The target is a cytoplasmic protein from Bacillaceae.

Target sequence: MTKEKNKNLKVIGEGSYPGGDYEKIKVIGRGEIFEDVCSQETKIIGEYHIKGKATMEHVHVTGKLSIDEELNSNRIKVIGELNVRKSMKANTLDMRGFLNGAGNVELEKMSLKGGFNITELLNVGDLQANLQVAPSKVGEIGGEKIIIKSRSFLKRSYTLEAEVIEGDKIYLEHTTAKIVRGNDIEIGPNCHIDKVEYRSTFTNKEKNSKNILQVNQI

Starting nanobody, numbered sequentially along the chain: QLQLQESGPGLVKPSETLSLTCTVSGGSIESIHLNWGWIRQPPGKGLEWIGDIDHRGKTNYNPSLENRVTISVDTSKNQFSLKLSSVTAADTAVYYCARVVVIHQGARLFDVRGQGTLVTVSS

All structures and binding outcomes here come from computational prediction, and none has been measured in an experiment.

## Trial 1: F110Y

What happens when F110Y adds a hydroxyl to an aromatic ring in the binder's CDR3?

Prediction: The substitution is expected to impair binding. F110 only grazes target R96, and with tyrosine the binder cannot be placed with confidence. So slight a contact does not explain the setback. The starting design remains the running best.

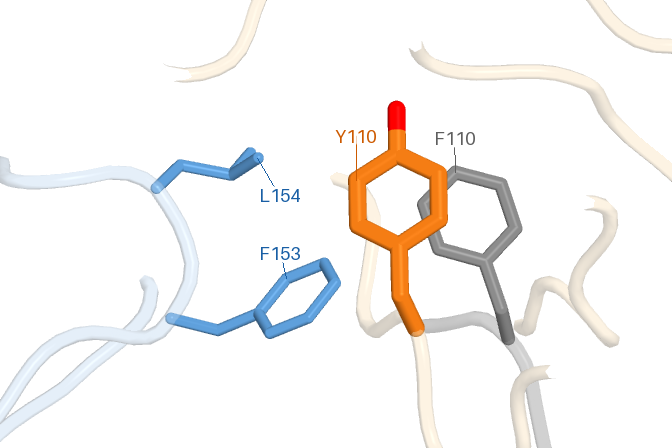
F110Y is shown with target F153 and L154, with the old side chain in gray, the new one in orange and target residues in blue. The close-ups each come from a single predicted structure, whose polar contacts are dashed; only those that persist from model to model count as bonds in the text.

## Trial 2: H104L and L109Q

How does the binder fare with both H104L and L109Q in CDR3?

Prediction: Affinity is computed to fall steeply, and neither substitution is kept. Binder H104 rests against target F98 and makes a backbone hydrogen bond with target E81, while binder L109 lies on target I79. The variant has no reliable pose. Losing the histidine ring could matter, as could putting a polar amide beside an isoleucine, but this trial cannot separate them.

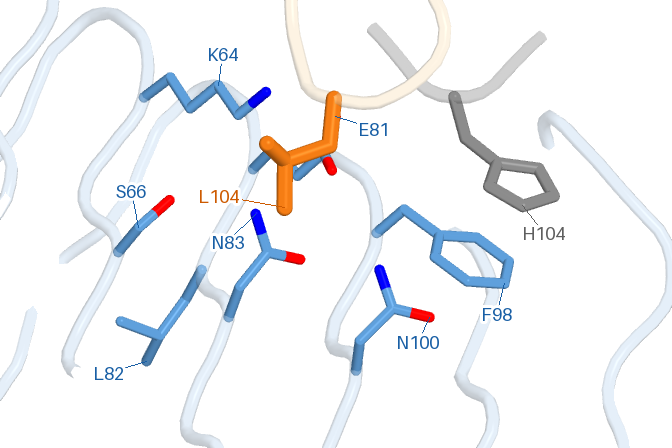
H104L is overlaid on the earlier design's pose, with target residues including E81, F98 and N100.

## Trial 3: H33Y

What does H33Y, a larger ring in CDR1, do for the starting design?

Prediction: The variant comes out behind and is set aside. H33 sits against target G29, R30, G46 and E47, and hydrogen bonds to E47. Tyrosine may fail to reproduce that arrangement in this version of the loop, although its placement is too uncertain to tell.

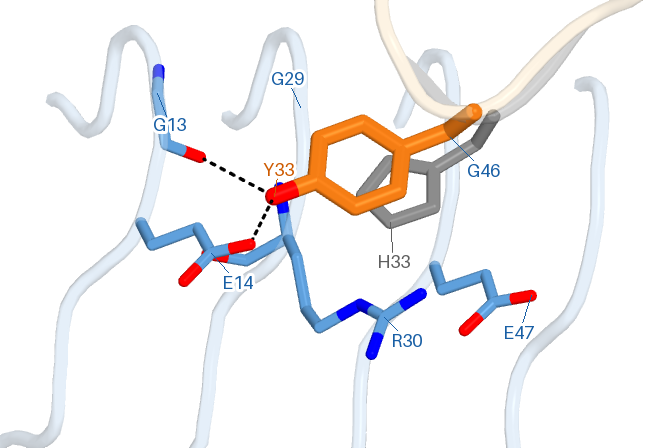
H33Y is shown with target residues including G29, R30, G46 and E47.

## Trial 4: S31F

What follows when S31F replaces a small polar side chain in CDR1 with a phenyl ring?

Prediction: The substitution is expected to improve binding, and the variant becomes the running best. S31 has no lasting contact with the target, whereas F31 brushes target G13, I28 and G29. Its neighbours gain contacts too: binder I32 meets target I28, binder H33 hydrogen bonds to target E14, and binder L34 settles on target G46. Since the ring itself touches so lightly, the benefit may come from how the whole loop sits.

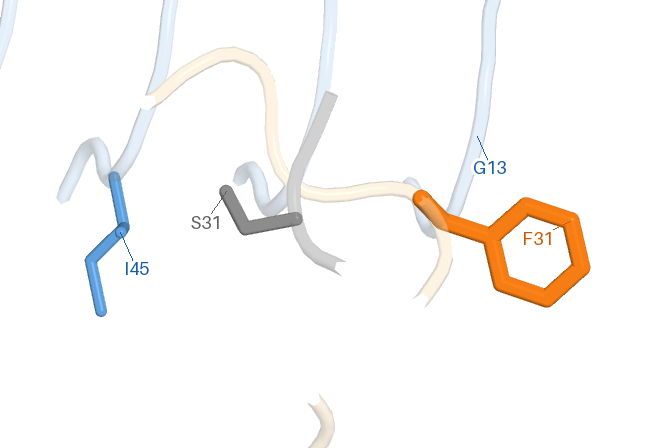
S31F is shown with target G13 and I45.

## Trial 5: I32L and L109F

Both I32L in CDR1 and L109F in CDR3 swap one hydrophobic side chain for another. What is their joint effect?

Prediction: Modelled binding is greatly reduced, so both are dropped. In the running best, binder I32 lies against target I28 and I45, and binder L109 against target I79. The variant yields no trustworthy pose. A shifted branch or a bulkier ring may fit poorly despite similar chemistry, but neither can be blamed alone.

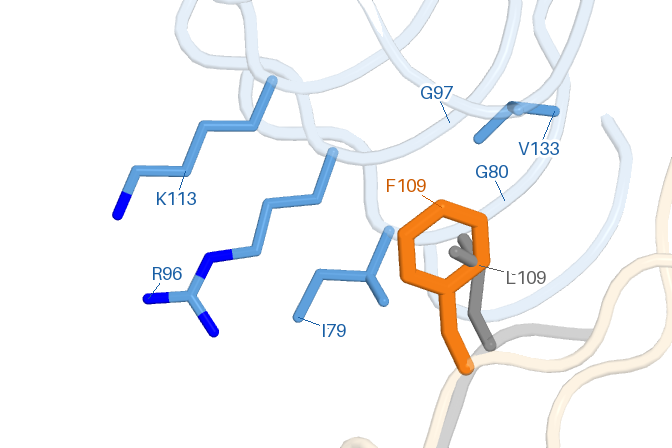
L109F is shown with target residues including I79, R96 and V133.

## Trial 6: V101I

What difference does V101I make by lengthening a CDR3 side chain by one carbon?

Prediction: Computed affinity rises, and V101I joins the running best. Valine covers target G63, and isoleucine keeps that contact while also reaching target I79. Elsewhere, binder H33 gains packing with target E47, and binder D111 loses it with target T62 and I79. Glycine has no side chain, so the longer isoleucine plausibly fills open space above it while burying more hydrophobic surface.

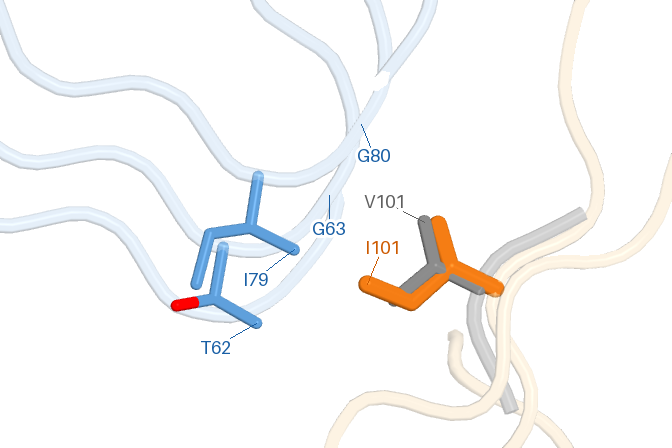
V101I is shown with target T62, G63, I79 and G80.

## Trial 7: I32Q and F110D

What if two hydrophobic residues turn polar, through I32Q in CDR1 and F110D in CDR3?

Prediction: The pair is expected to be helpful, and both are carried forward. Q32 rests on target I45 as the isoleucine does, probably using its nonpolar stem. Where F110 only skims target R96, D110 makes a backbone hydrogen bond with it, and a negative charge may also suit the arginine.

Binder F31 now meets target I12 and binder I101 meets target T62, while binder H33 gives up its hydrogen bond to target E14 and its packing with E47. The credit cannot be divided between the substitutions.

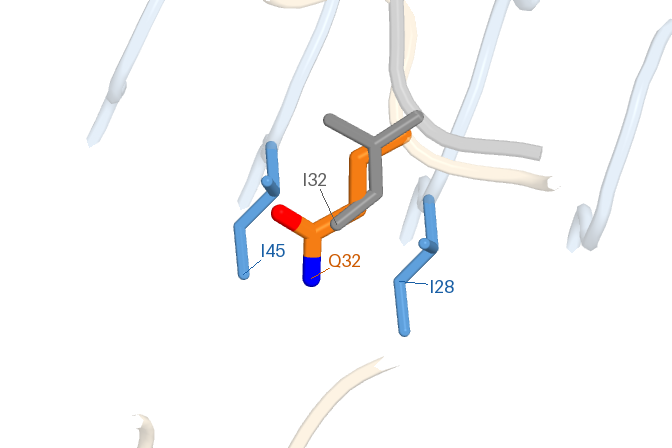
I32Q is shown with target I28 and I45.

## Trial 8: F31S

What happens if F31S now returns this CDR1 position to serine?

Prediction: Modelled binding is essentially unchanged, and the running best keeps F31. The ring lies on target I12, whereas serine makes only glancing contact with target I12, I28 and G29. The advantage seen in trial 4 thus seems to depend on context, perhaps because the intervening substitutions hold the binder in place without the ring.

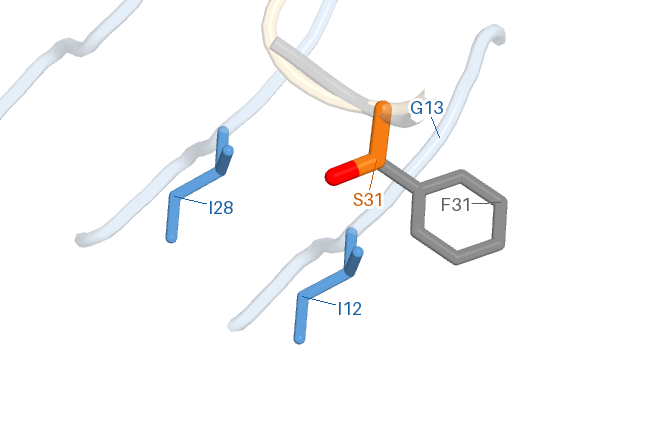
F31S is shown with target I12, G13 and I28.

## Trial 9: R99S

How does the design respond when R99S removes a long, positive side chain at the base of CDR3?

Prediction: The substitution is expected to be very harmful and is rejected. R99 only brushes target I45 and T62, and the serine variant has no dependable pose. These faint contacts do not account for the loss. The arginine might instead support the shape of the binder's own loop.

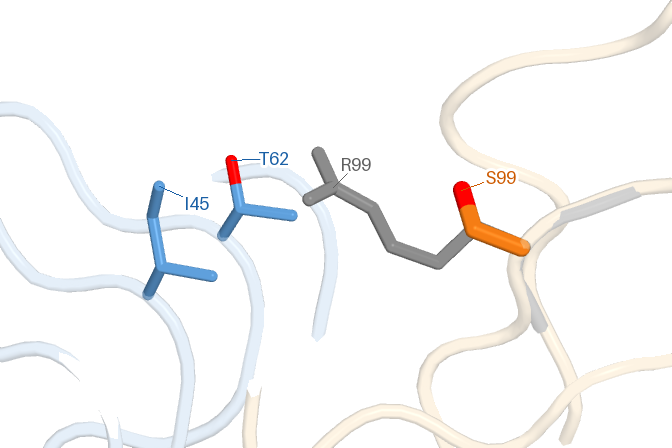
R99S is overlaid on the earlier design's pose, with target I45 and T62.

## Trial 10: H104Y

What comes of exchanging one aromatic ring for another in CDR3, with H104Y?

Prediction: The variant comes out about level, so H104 stays. Tyrosine preserves the backbone hydrogen bond with target E81 and the packing against target F98. It also reaches target A134, while binder Q32 picks up target I28. Either ring appears adequate beside the target's phenylalanine, and the added contacts bring no evident benefit.

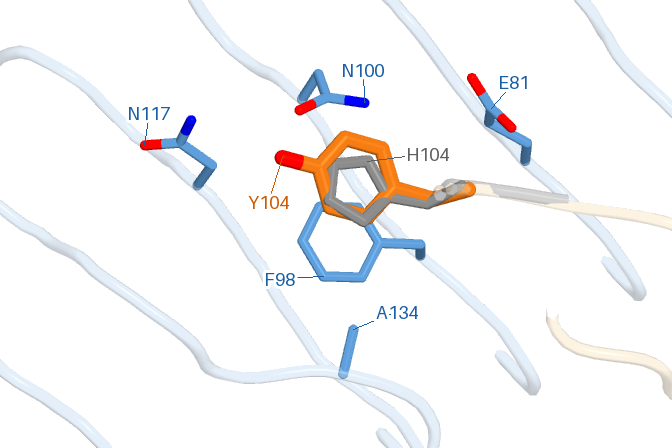
H104Y is shown with target residues including E81, F98 and A134.

## Trial 11: L34F and I103Y

What results when L34F in CDR1 and I103Y in CDR3 replace branched side chains with rings?

Prediction: The pair is computed to impair binding severely and is discarded. Binder L34 sits on target G46, and binder I103 nestles against target G80, E81, G97 and V133. With the rings, no pose is convincing. Packing over glycines brings a side chain close to the target's backbone, so extra bulk at either position could hold the surfaces apart.

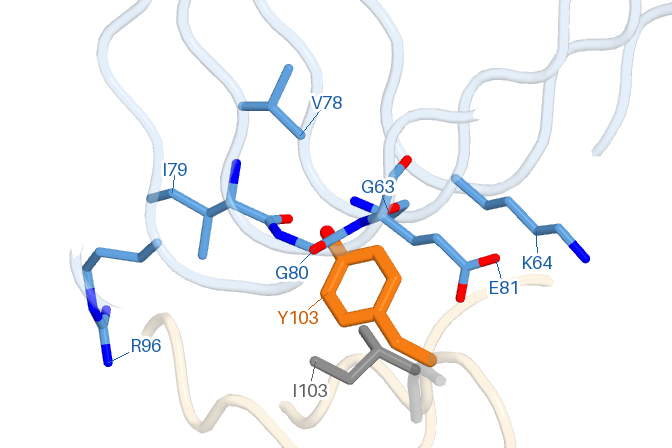
I103Y is overlaid on the earlier design's pose, with target residues including I79, G80 and E81.

## Trial 12: L34T

How does a smaller, more polar residue fare at that CDR1 position, with L34T alone?

Prediction: Computed affinity falls, and L34 is retained. Threonine loses the leucine's contact with target G46 and merely grazes target I45 and T62. It is probably too short to reach the backbone that the glycine leaves exposed.

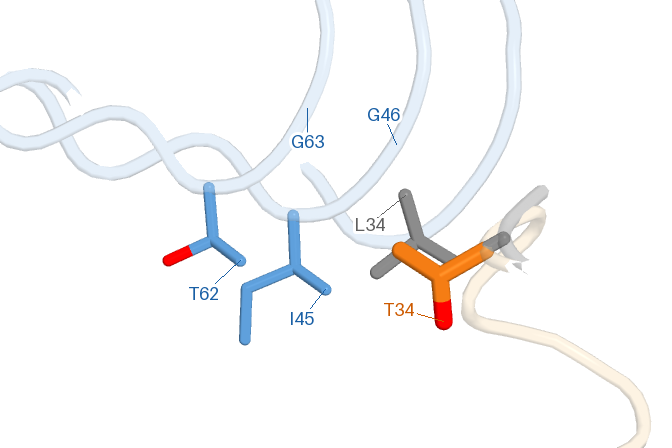
L34T is shown with target I45, G46, T62 and G63.

## Trial 13: L109D

What is the effect of L109D, which brings another negative charge into CDR3?

Prediction: The variant comes out far behind and is not kept. L109 lightly touches target I79, G80, R96, G97 and V133. Aspartate forms a salt bridge with target R96, but binder I101 loses its contact with target G63, and binder I103 its contact with target E81. The bridge apparently cannot repay the disturbed packing and the likely cost of drawing a charge out of water onto a largely nonpolar patch.

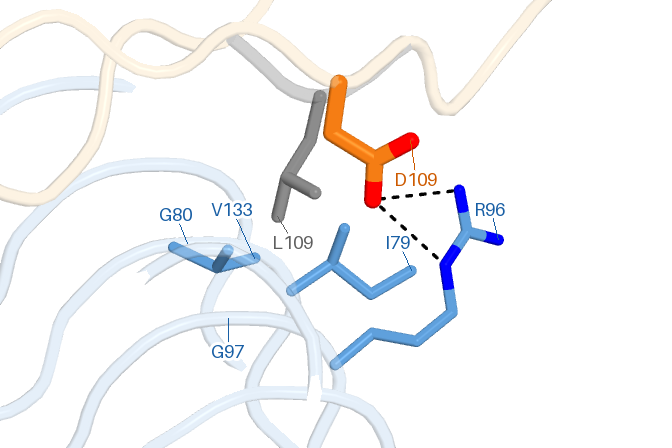
L109D is shown with target I79, G80, R96, G97 and V133.

## Trial 14: H33Y

What does H33Y do in the CDR1 of the present running best?

Prediction: This time it is expected to be harmless, though it brings no gain and H33 stays. The histidine now lies against target E14 and G29. Tyrosine keeps those contacts, hydrogen bonds to E14 and reaches target R30, while binder Q32 gains target I28. Unlike in trial 3, there is no hydrogen bond to target E47 to lose, which may explain the different outcome.

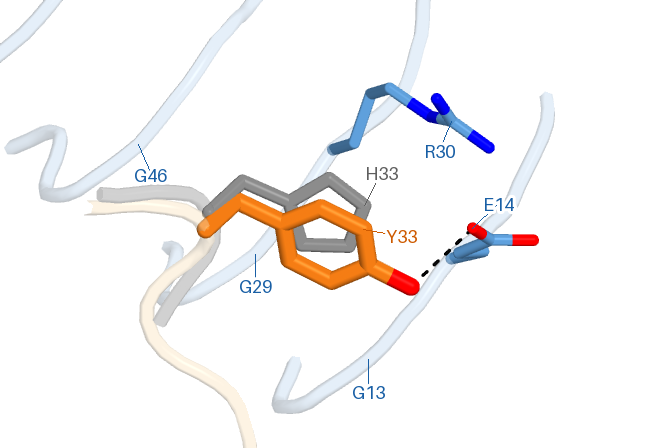
H33Y is shown with target residues including E14, G29 and R30.

## Trial 15: H33N and H104L

What if two histidines are replaced at once, by H33N in CDR1 and H104L in CDR3?

Prediction: Modelled binding is about the same, and the running best stands. N33 keeps the contact with target G29 but not E14. L104 still leans on target F98, without the backbone hydrogen bond to target E81. Neither histidine seems essential here. This casts suspicion on L109Q in trial 2, although the surrounding sequence differs.

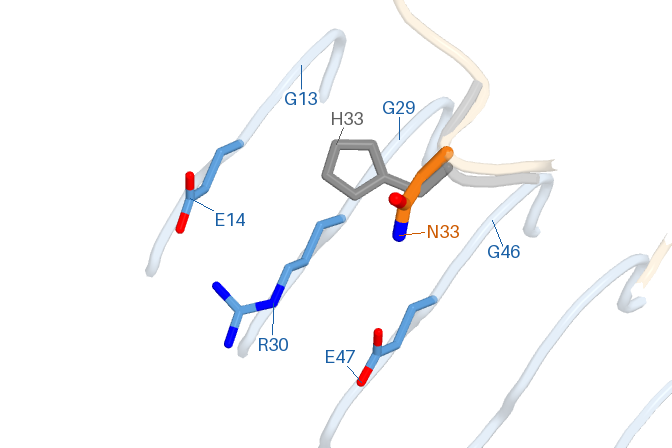
H33N is shown with target residues including E14, G29 and R30.

## Trial 16: I103Q

What happens when I103Q puts an amide in place of a branched hydrocarbon in CDR3?

Prediction: Computed affinity falls sharply, so I103 stays. Glutamine hydrogen bonds to the backbone of target G80 and still covers G80 and G97, but loses the isoleucine's contacts with target E81 and V133. Binder L109 gains packing against target R96. A close hydrophobic fit seems to be worth more here than the new hydrogen bond.

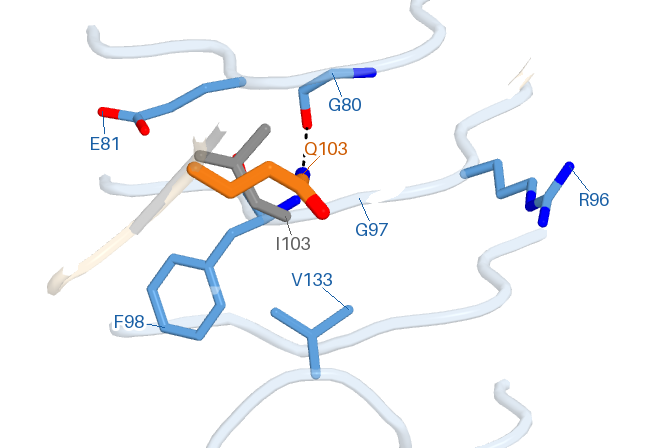
I103Q is shown with target residues including G80, E81, G97 and V133.

## The overall best and what the target favors

The best design is that of trial 7, carrying S31F, I32Q, V101I and F110D. It comes out far ahead of the start in the prediction, and its interface is modelled with moderate confidence.

Final sequence: QLQLQESGPGLVKPSETLSLTCTVSGGSIEFQHLNWGWIRQPPGKGLEWIGDIDHRGKTNYNPSLENRVTISVDTSKNQFSLKLSSVTAADTAVYYCARVIVIHQGARLDDVRGQGTLVTVSS

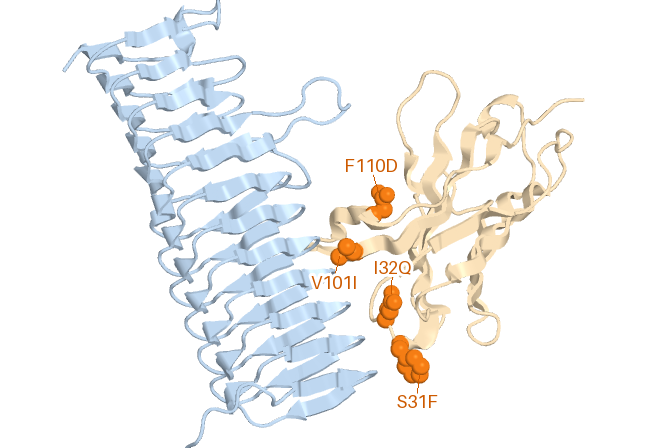
The final complex is shown with the target in pale blue, the binder in pale orange and the side chains that differ from the start as orange spheres.

The predictions favor branched hydrophobic side chains over the target's loop glycines and the adjoining strands. Binder L34 covers target G46, binder I101 spans target T62, G63 and I79, and binder I103 fits against target G80, E81, G97 and V133. They also favor keeping binder R99 and L109, light as their contacts are. Binder Q32 and D110 are favored as a pair, beside target I45 and R96 respectively.

Other binder positions allow more freedom in the final design. Position 31 accepts phenylalanine or serine, and positions 33 and 104 each accept histidine or tyrosine, or asparagine and leucine respectively when changed together.

The substitutions to avoid in the binder are threonine at 34, serine at 99, glutamine at 103 and aspartate at 109, even though the last two offer a new hydrogen bond or salt bridge. Rings at 34, 103 and 109 and glutamine at 109 are also suspect, though each is tried only alongside another substitution, and tyrosine at 110 is disfavored in the starting design. Overall, the predictions favor preserving the central hydrophobic fit and adding polar contacts only where they leave it intact.